Nanobody variants against a bacteriocin immunity protein

Target, a bacteriocin immunity protein: MKKTEEINQIIVELYDLILNKEVKERERVSLIEAKNKLEKQEYFPRVMKDLEYQLRPLAIKSQLTPPVAAFYLKISTIGRFEQELGRGLASTPIAFGPFFQ

Starting nanobody, numbered sequentially along the chain: AVQLQASGGGFVQPGGSLRLSCAASGFTFDSYLSGWFRQAPGKEREFVSSILSVISLTNYADSVKGRFTISRDNSKNTVYLQMNSLRAEDTATYYCAKRPLGTGSYEYQYWGQGTQVTVSS

Computed backbone of the complex, before any changes:
Amino acid sequence: MKKTEEINQIIVELYDLILNKEVKERERVSLIEAKNKLEKQEYFPRVMKDLEYQLRPLAIKSQLTPPVAAFYLKISTIGRFEQELGRGLASTPIAFGPFFQ
Amino acid sequence: AVQLQASGGGFVQPGGSLRLSCAASGFTFDSYLSGWFRQAPGKEREFVSSILSVISLTNYADSVKGRFTISRDNSKNTVYLQMNSLRAEDTATYYCAKRPLGTGSYEYQYWGQGTQVTVSS
């Protein structure tokens, strides 16, 4: 499994969400912190676990915005996702090519 | 109007090299992905490579990793695909595309017309 490519795709998604005007500021702060940690080369599973922890209170209350909620589910299963990472497919055609091979 | 112009395709023997260029005009987003895609006759279009505009964060399809290199020259508003060790299965029309970030869409919205790459002995 290609760990570097998975990290790169998560960083792209973080930039996407951080810049999405529909994302709440509470969510954006946590996403930016995670992005900064990854850019400093902090341990990827730890960064994702910390981000999940910070978002969990909103997730429990169903208060995550839809795009962040989808991302939250993804990072909650990152260990399983690492084993399955390849060329998975989704309704978003080629935008997530390496994720959905 | 946004225009993407892909160029650099051609005929090459197996093992050879080509460098594709994608020049953009009218594209004004600060954060975006630039991507290369390819489509052979009778096959679905497939992802080849992408690069993030803000930092040199790259992704590659498994079939091209180690042989192809994506890069950008921001001063020329141009993205390149260096293709080395070409094989017959790399024969396709290559398209460049751009996807602005933060719009809520995961689709590449802007596409070039494509440039033909043919690898044959």

All structures and binding effects described here came from computer prediction, and none was measured in a laboratory.

1. The first trial put N59K/G102D/Y106S into the nanobody's CDR2 and CDR3. The starting design had no reliable placement on the target, so the original contacts were unknown. The modelled interaction got weaker. The variant could not be placed either, leaving the effects of two new charges and a lost aromatic ring unresolved.

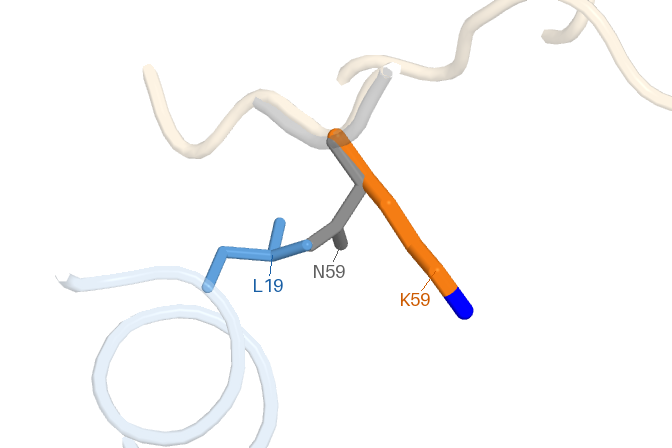
N59K near target L19, with the binders superimposed, the old side chain gray, the new one orange and target residues blue. The close-ups each come from a single predicted structure, whose polar contacts are dashed; some don't hold up in repeat predictions, and the text doesn't count them.

2. L52N exchanged a CDR2 leucine, whose partners were unknown, for a polar amide. The calculation disfavored it. Lost hydrophobic surface may have mattered, but there was no dependable complex to check.

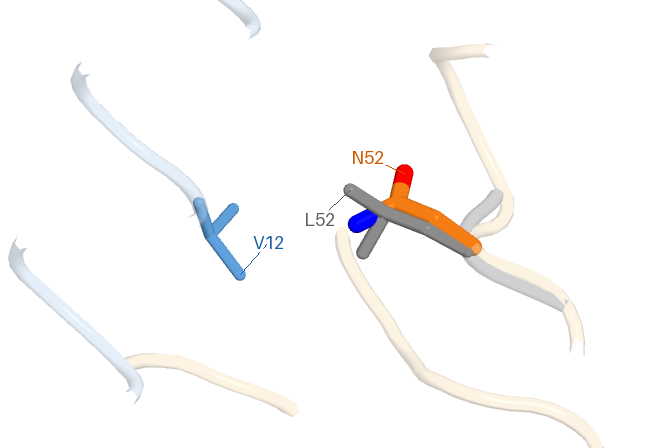
L52N near target V12, with the binders superimposed.

3. S31R gave the starting design a long, positive side chain in place of a small CDR1 serine. This was predicted to weaken binding. The binding mode stayed uncertain, so contacts offered no explanation.

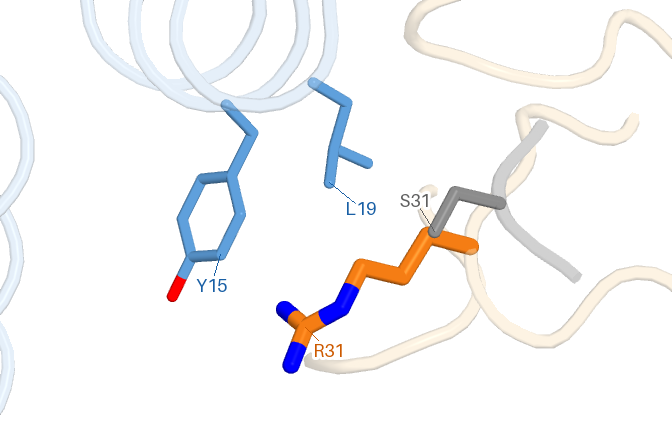
S31R with target Y15 and L19.

4. V54F/G102Y/Y106I added aromatic rings in CDR2 and CDR3 and removed another from CDR3, again at sites with no established partners. The modelled interaction was weaker than that of the start. No clear arrangement emerged, and no one substitution could be blamed.

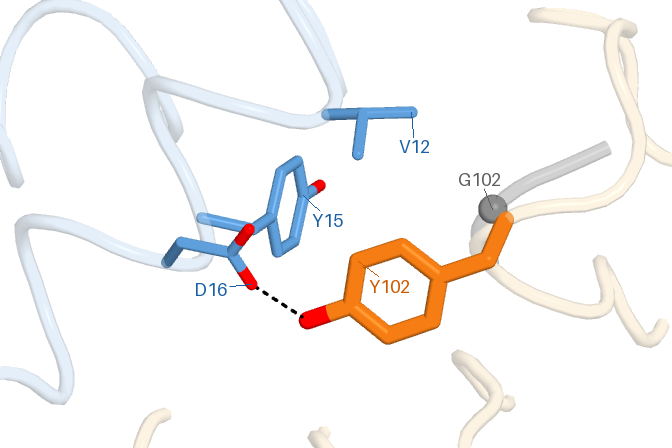
G102Y near target V12, Y15 and D16, with the binders superimposed.

5. S31D replaced the CDR1 serine with a short, acidic side chain. It was predicted to strengthen binding and became the working design. The nanobody now had a credible placement, with D31 against target L19. A leucine offers no partner for a charge, so this contact did not readily explain the gain.

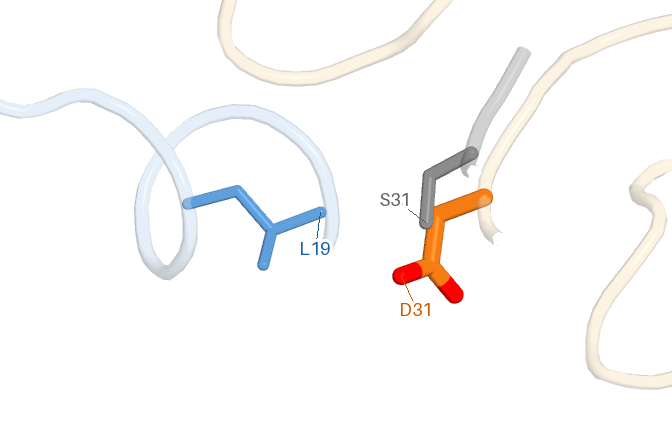
S31D with target L19.

6. L57Y/G102A altered a CDR2 leucine that lay against target N8, I11 and V12, and a CDR3 glycine whose backbone hydrogen-bonded to target D16. The modelled interaction got much weaker, and the placement became uncertain. Tyrosine may have been too bulky for that helical patch, or alanine's methyl group may have disturbed the loop.

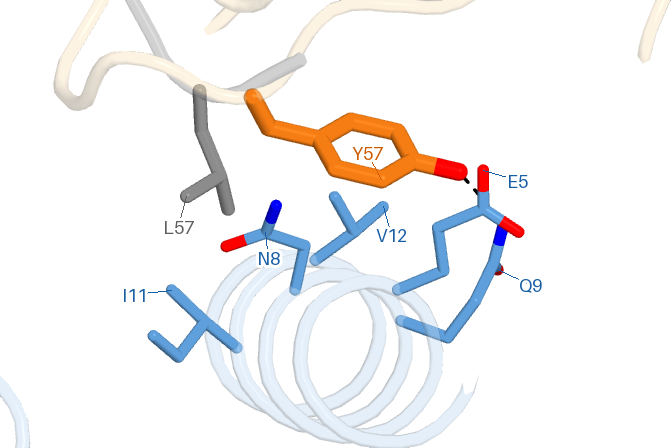
L57Y with target E5, N8, Q9, I11 and V12.

7. D31L/L52E/N59V changed three binder contacts: D31 rested on target L19, L52 on target Y15, and N59 grazed target E5, N8 and Q9. The calculation strongly disfavored the combination and gave no trustworthy complex. Putting a charge where leucine had covered an aromatic ring was a plausible cost, though it was not tested alone.

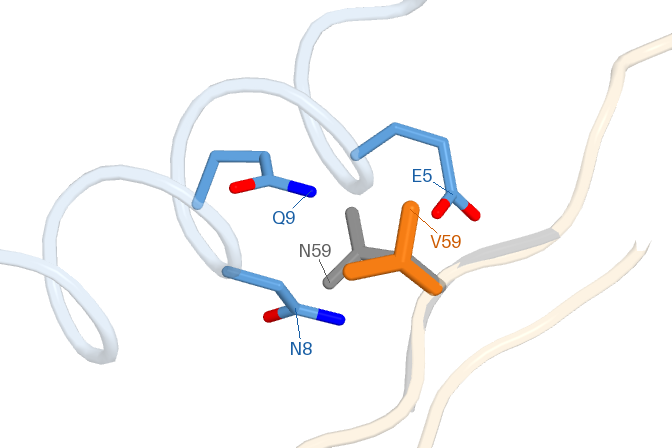
N59V overlaid on the earlier complex, with target E5, N8 and Q9.

8. V54L/I55V/T103S lengthened one CDR2 side chain on target Y15, shortened its neighbor on the same residue, and trimmed a CDR3 threonine that brushed target D16. Predicted binding weakened sharply, with no reliable contacts left to inspect. Each substitution added or removed just one carbon, which suggested a fit sensitive to shape.

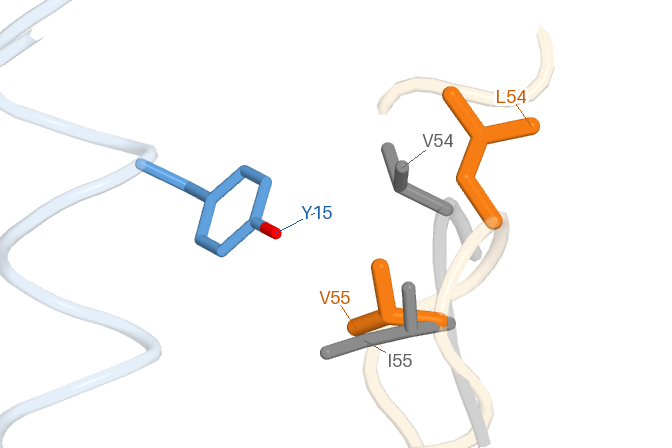
V54L and I55V overlaid on the earlier complex, with target Y15.

9. Y32S/L57I removed a CDR1 ring that had no consistent target contact and rearranged the side chain lying on target N8, I11 and V12. The pair was disfavored by the calculation and could not be placed with confidence. Isoleucine branches closer to the backbone and may have fitted less well, or Y32 may have supported the binder's own loops.

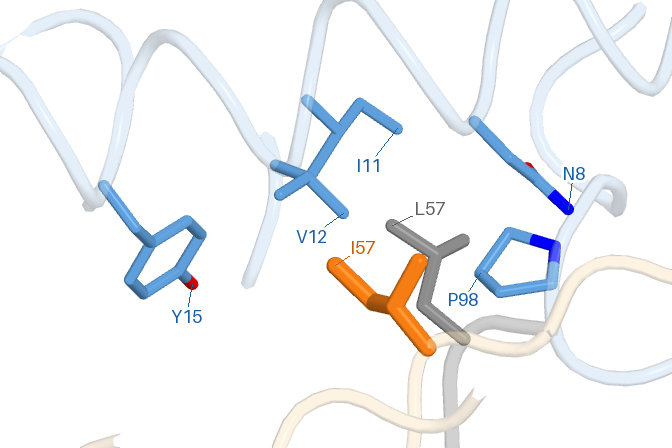
L57I with target N8, I11, V12, Y15 and P98.

10. L52N/I55V made one of the binder's contacts with target Y15 polar and another smaller. The modelled interaction weakened, and its geometry became unclear. Both substitutions reduced the hydrophobic surface available to the tyrosine, a possible cause.

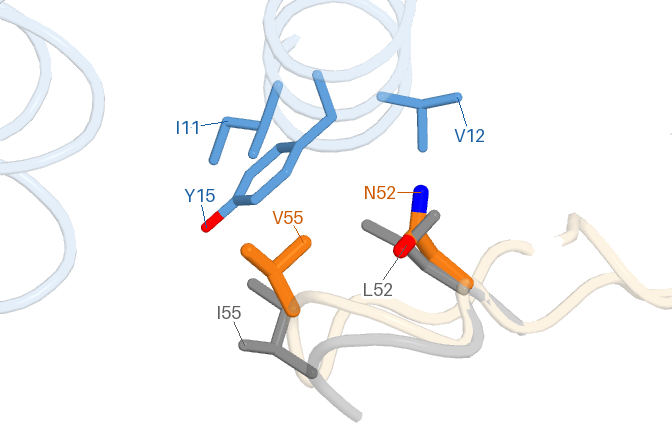
L52N and I55V overlaid on the earlier complex, with target I11, V12 and Y15.

11. V54L alone extended the valine that sat against target Y15. It was predicted to weaken binding greatly, and no settled binding mode remained. Perhaps this version of CDR2 could not accommodate the longer side chain.

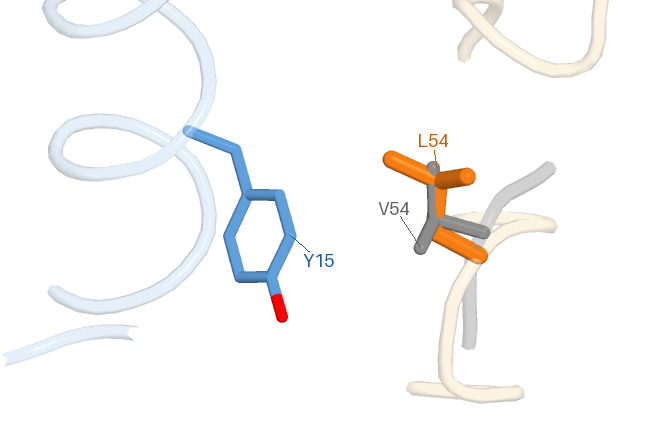
V54L with target Y15.

12. I55F/N59R/L101Y enlarged three binder residues. I55 had contacted target Y15, N59 had skimmed target E5, N8 and Q9, and L101 in CDR3 had leaned on target D16. The set was heavily disfavored by the calculation. Crowding was a reasonable guess, but without a dependable structure it could not be located.

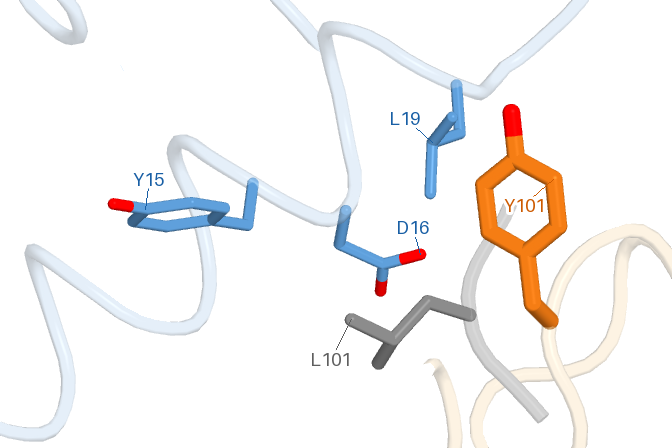
L101Y overlaid on the earlier complex, with target Y15, D16 and L19.

13. I55F by itself swapped the isoleucine on target Y15 for an aromatic residue. The modelled interaction became far weaker and lost its defined placement. Two rings can stack well, but phenylalanine's size or flat shape apparently did not suit this site.

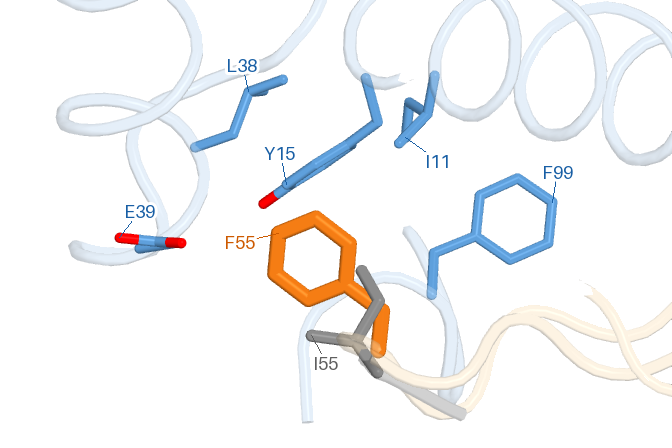
I55F with target I11, Y15, L38, E39 and F99.

14. I55V took a single carbon from the same contact with target Y15. Predicted binding fell steeply, again with no reliable complex. Since larger and smaller hydrophobic residues had both fared badly, hydrophobic character alone seemed insufficient here.

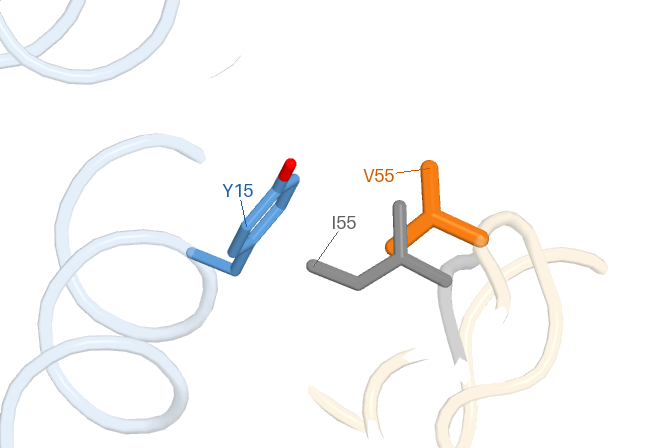
I55V with target Y15.

15. I55T/Y106S put a small, hydroxyl-bearing residue at that Y15 contact and removed a CDR3 ring that only grazed target D16. The calculation favored the pair, which entered the working design. T55 still lay against target Y15, while S106 had no persistent target contact. Threonine is about the size of valine, so its polarity may have helped, but no hydrogen bond was evident and the gain could equally have come from removing Y106.

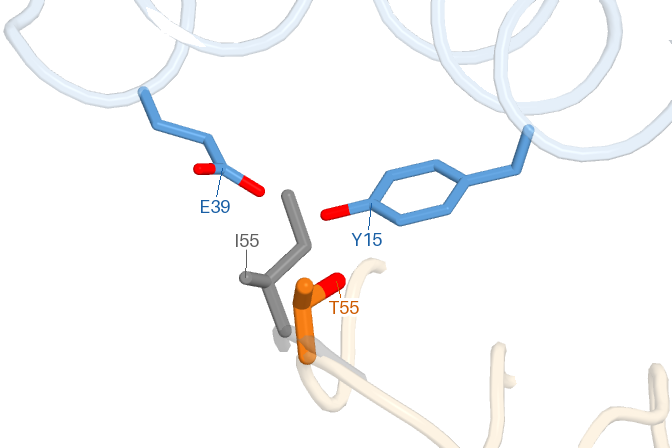
I55T with target Y15 and E39.

16. R99L replaced the CDR3 arginine that formed a salt bridge with target D16. The modelled interaction got much weaker, and the nanobody's position became uncertain. Leucine has neither arginine's charge nor its reach, so loss of the ion pair was the likely cause.

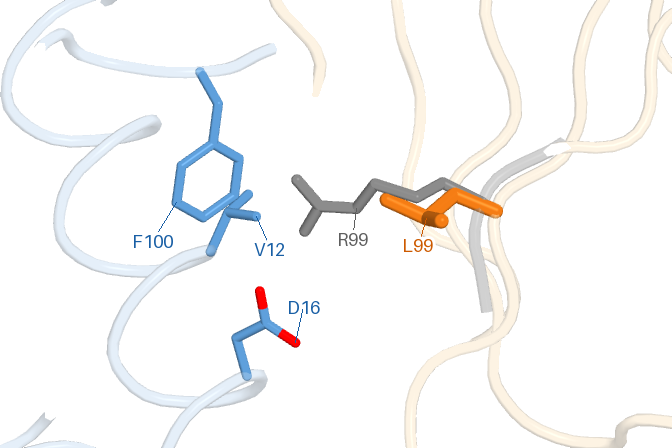
R99L overlaid on the earlier complex, with target V12, D16 and F100.

17. D31G removed the CDR1 side chain resting on target L19. This was predicted to strengthen binding and was carried forward. G31 made only slight contact with L19, so added packing was not the explanation. The acid was evidently dispensable by this stage, and glycine may have relaxed the loop or avoided holding a charge beside leucine.

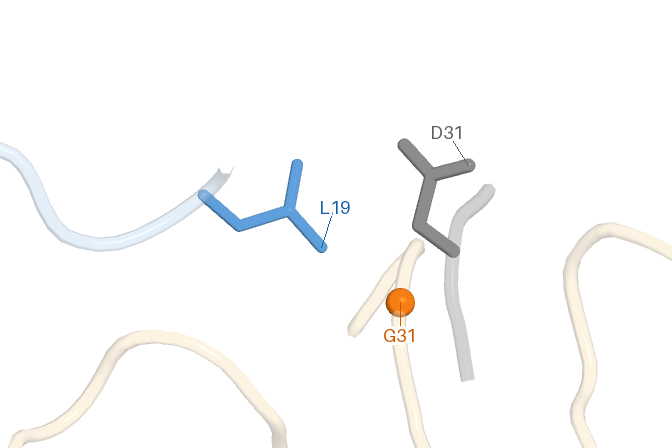
D31G with target L19.

18. G31S/V54L/S56G restored serine at the light contact with target L19, lengthened the valine on target Y15, and removed a CDR2 side chain with no regular target partner. The modelled interaction got stronger, and all three joined the working design. Contacts changed little: S31 brushed L19, L54 lay on Y15, and G56 had no steady partner. V54L alone had been strongly disfavored in trial 11, so its effect appeared to depend on context. A flexible G56 or the smaller T55 may have made room for it, but no variant isolated either effect.

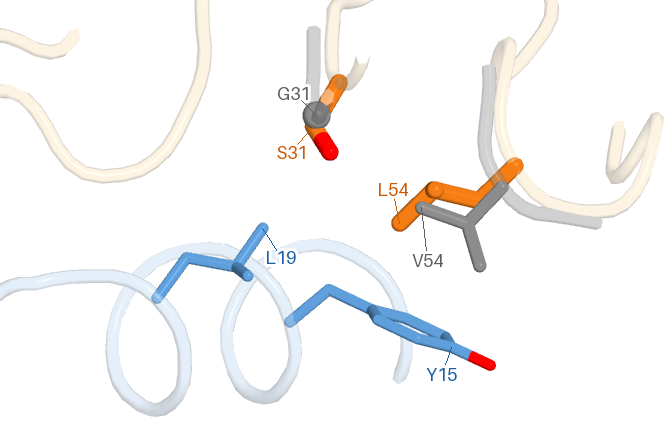
V54L and G31S with target Y15 and L19.

19. R99I put a branched hydrophobic residue in place of the arginine paired with target D16. The calculation strongly disfavored it and yielded no convincing placement. As with leucine, the missing salt bridge was the simplest explanation.

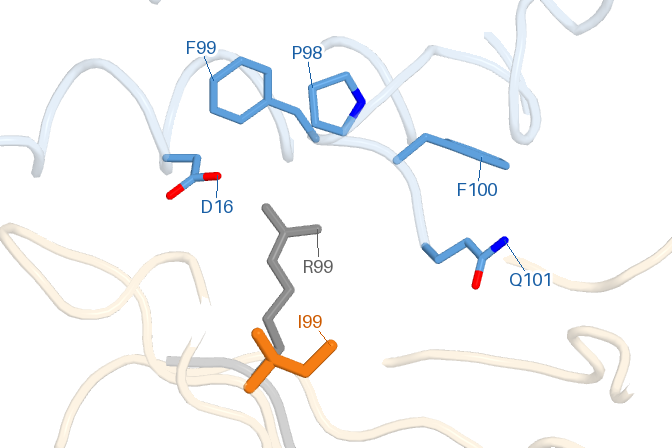
R99I overlaid on the earlier complex, with target D16, P98, F99, F100 and Q101.

The best design overall came from trial 18 and differed from the start by V54L/I55T/S56G/Y106S. Its predicted binding was far stronger than the start's, although the interface was modelled with only moderate confidence.

Final sequence: AVQLQASGGGFVQPGGSLRLSCAASGFTFDSYLSGWFRQAPGKEREFVSSILSLTGLTNYADSVKGRFTISRDNSKNTVYLQMNSLRAEDTATYYCAKRPLGTGSSEYQYWGQGTQVTVSS

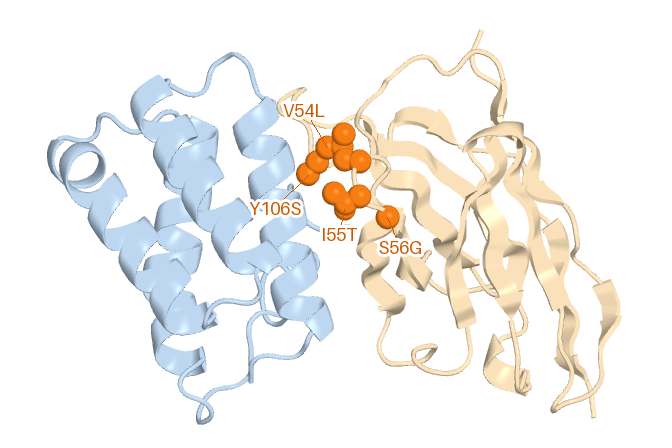
The final complex, with the target pale blue, the binder pale orange and side chains that differ from the start as orange spheres.

Overall, the predictions favored a binder that covered the target's helical stretch from E5 to L19. Target D16 was held by a salt bridge from binder R99 and a backbone hydrogen bond from G102, while binder L101 lay across D16 and L19. Target Y15 was met by binder L52, L54 and T55, two aliphatic residues and a small polar one. Binder L57 covered target N8 and I11, and binder L33 covered target V12. Among the other untested contacts, the binder's T58 and Y60 backbones hydrogen-bonded to target N8 and E5 respectively, its K65 paired with target E5, and its F47 touched target Q101.

The calculations favored keeping arginine at binder position 99 and, on the weaker evidence of combined substitutions, leucines at 52, 57 and 101 and glycine at 102. The best design also had small residues at 31, 56 and 106. The clearest things to avoid were aliphatic replacements for R99, phenylalanine or valine at 55, arginine at 31, and leucine at 54 in an otherwise unchanged CDR2.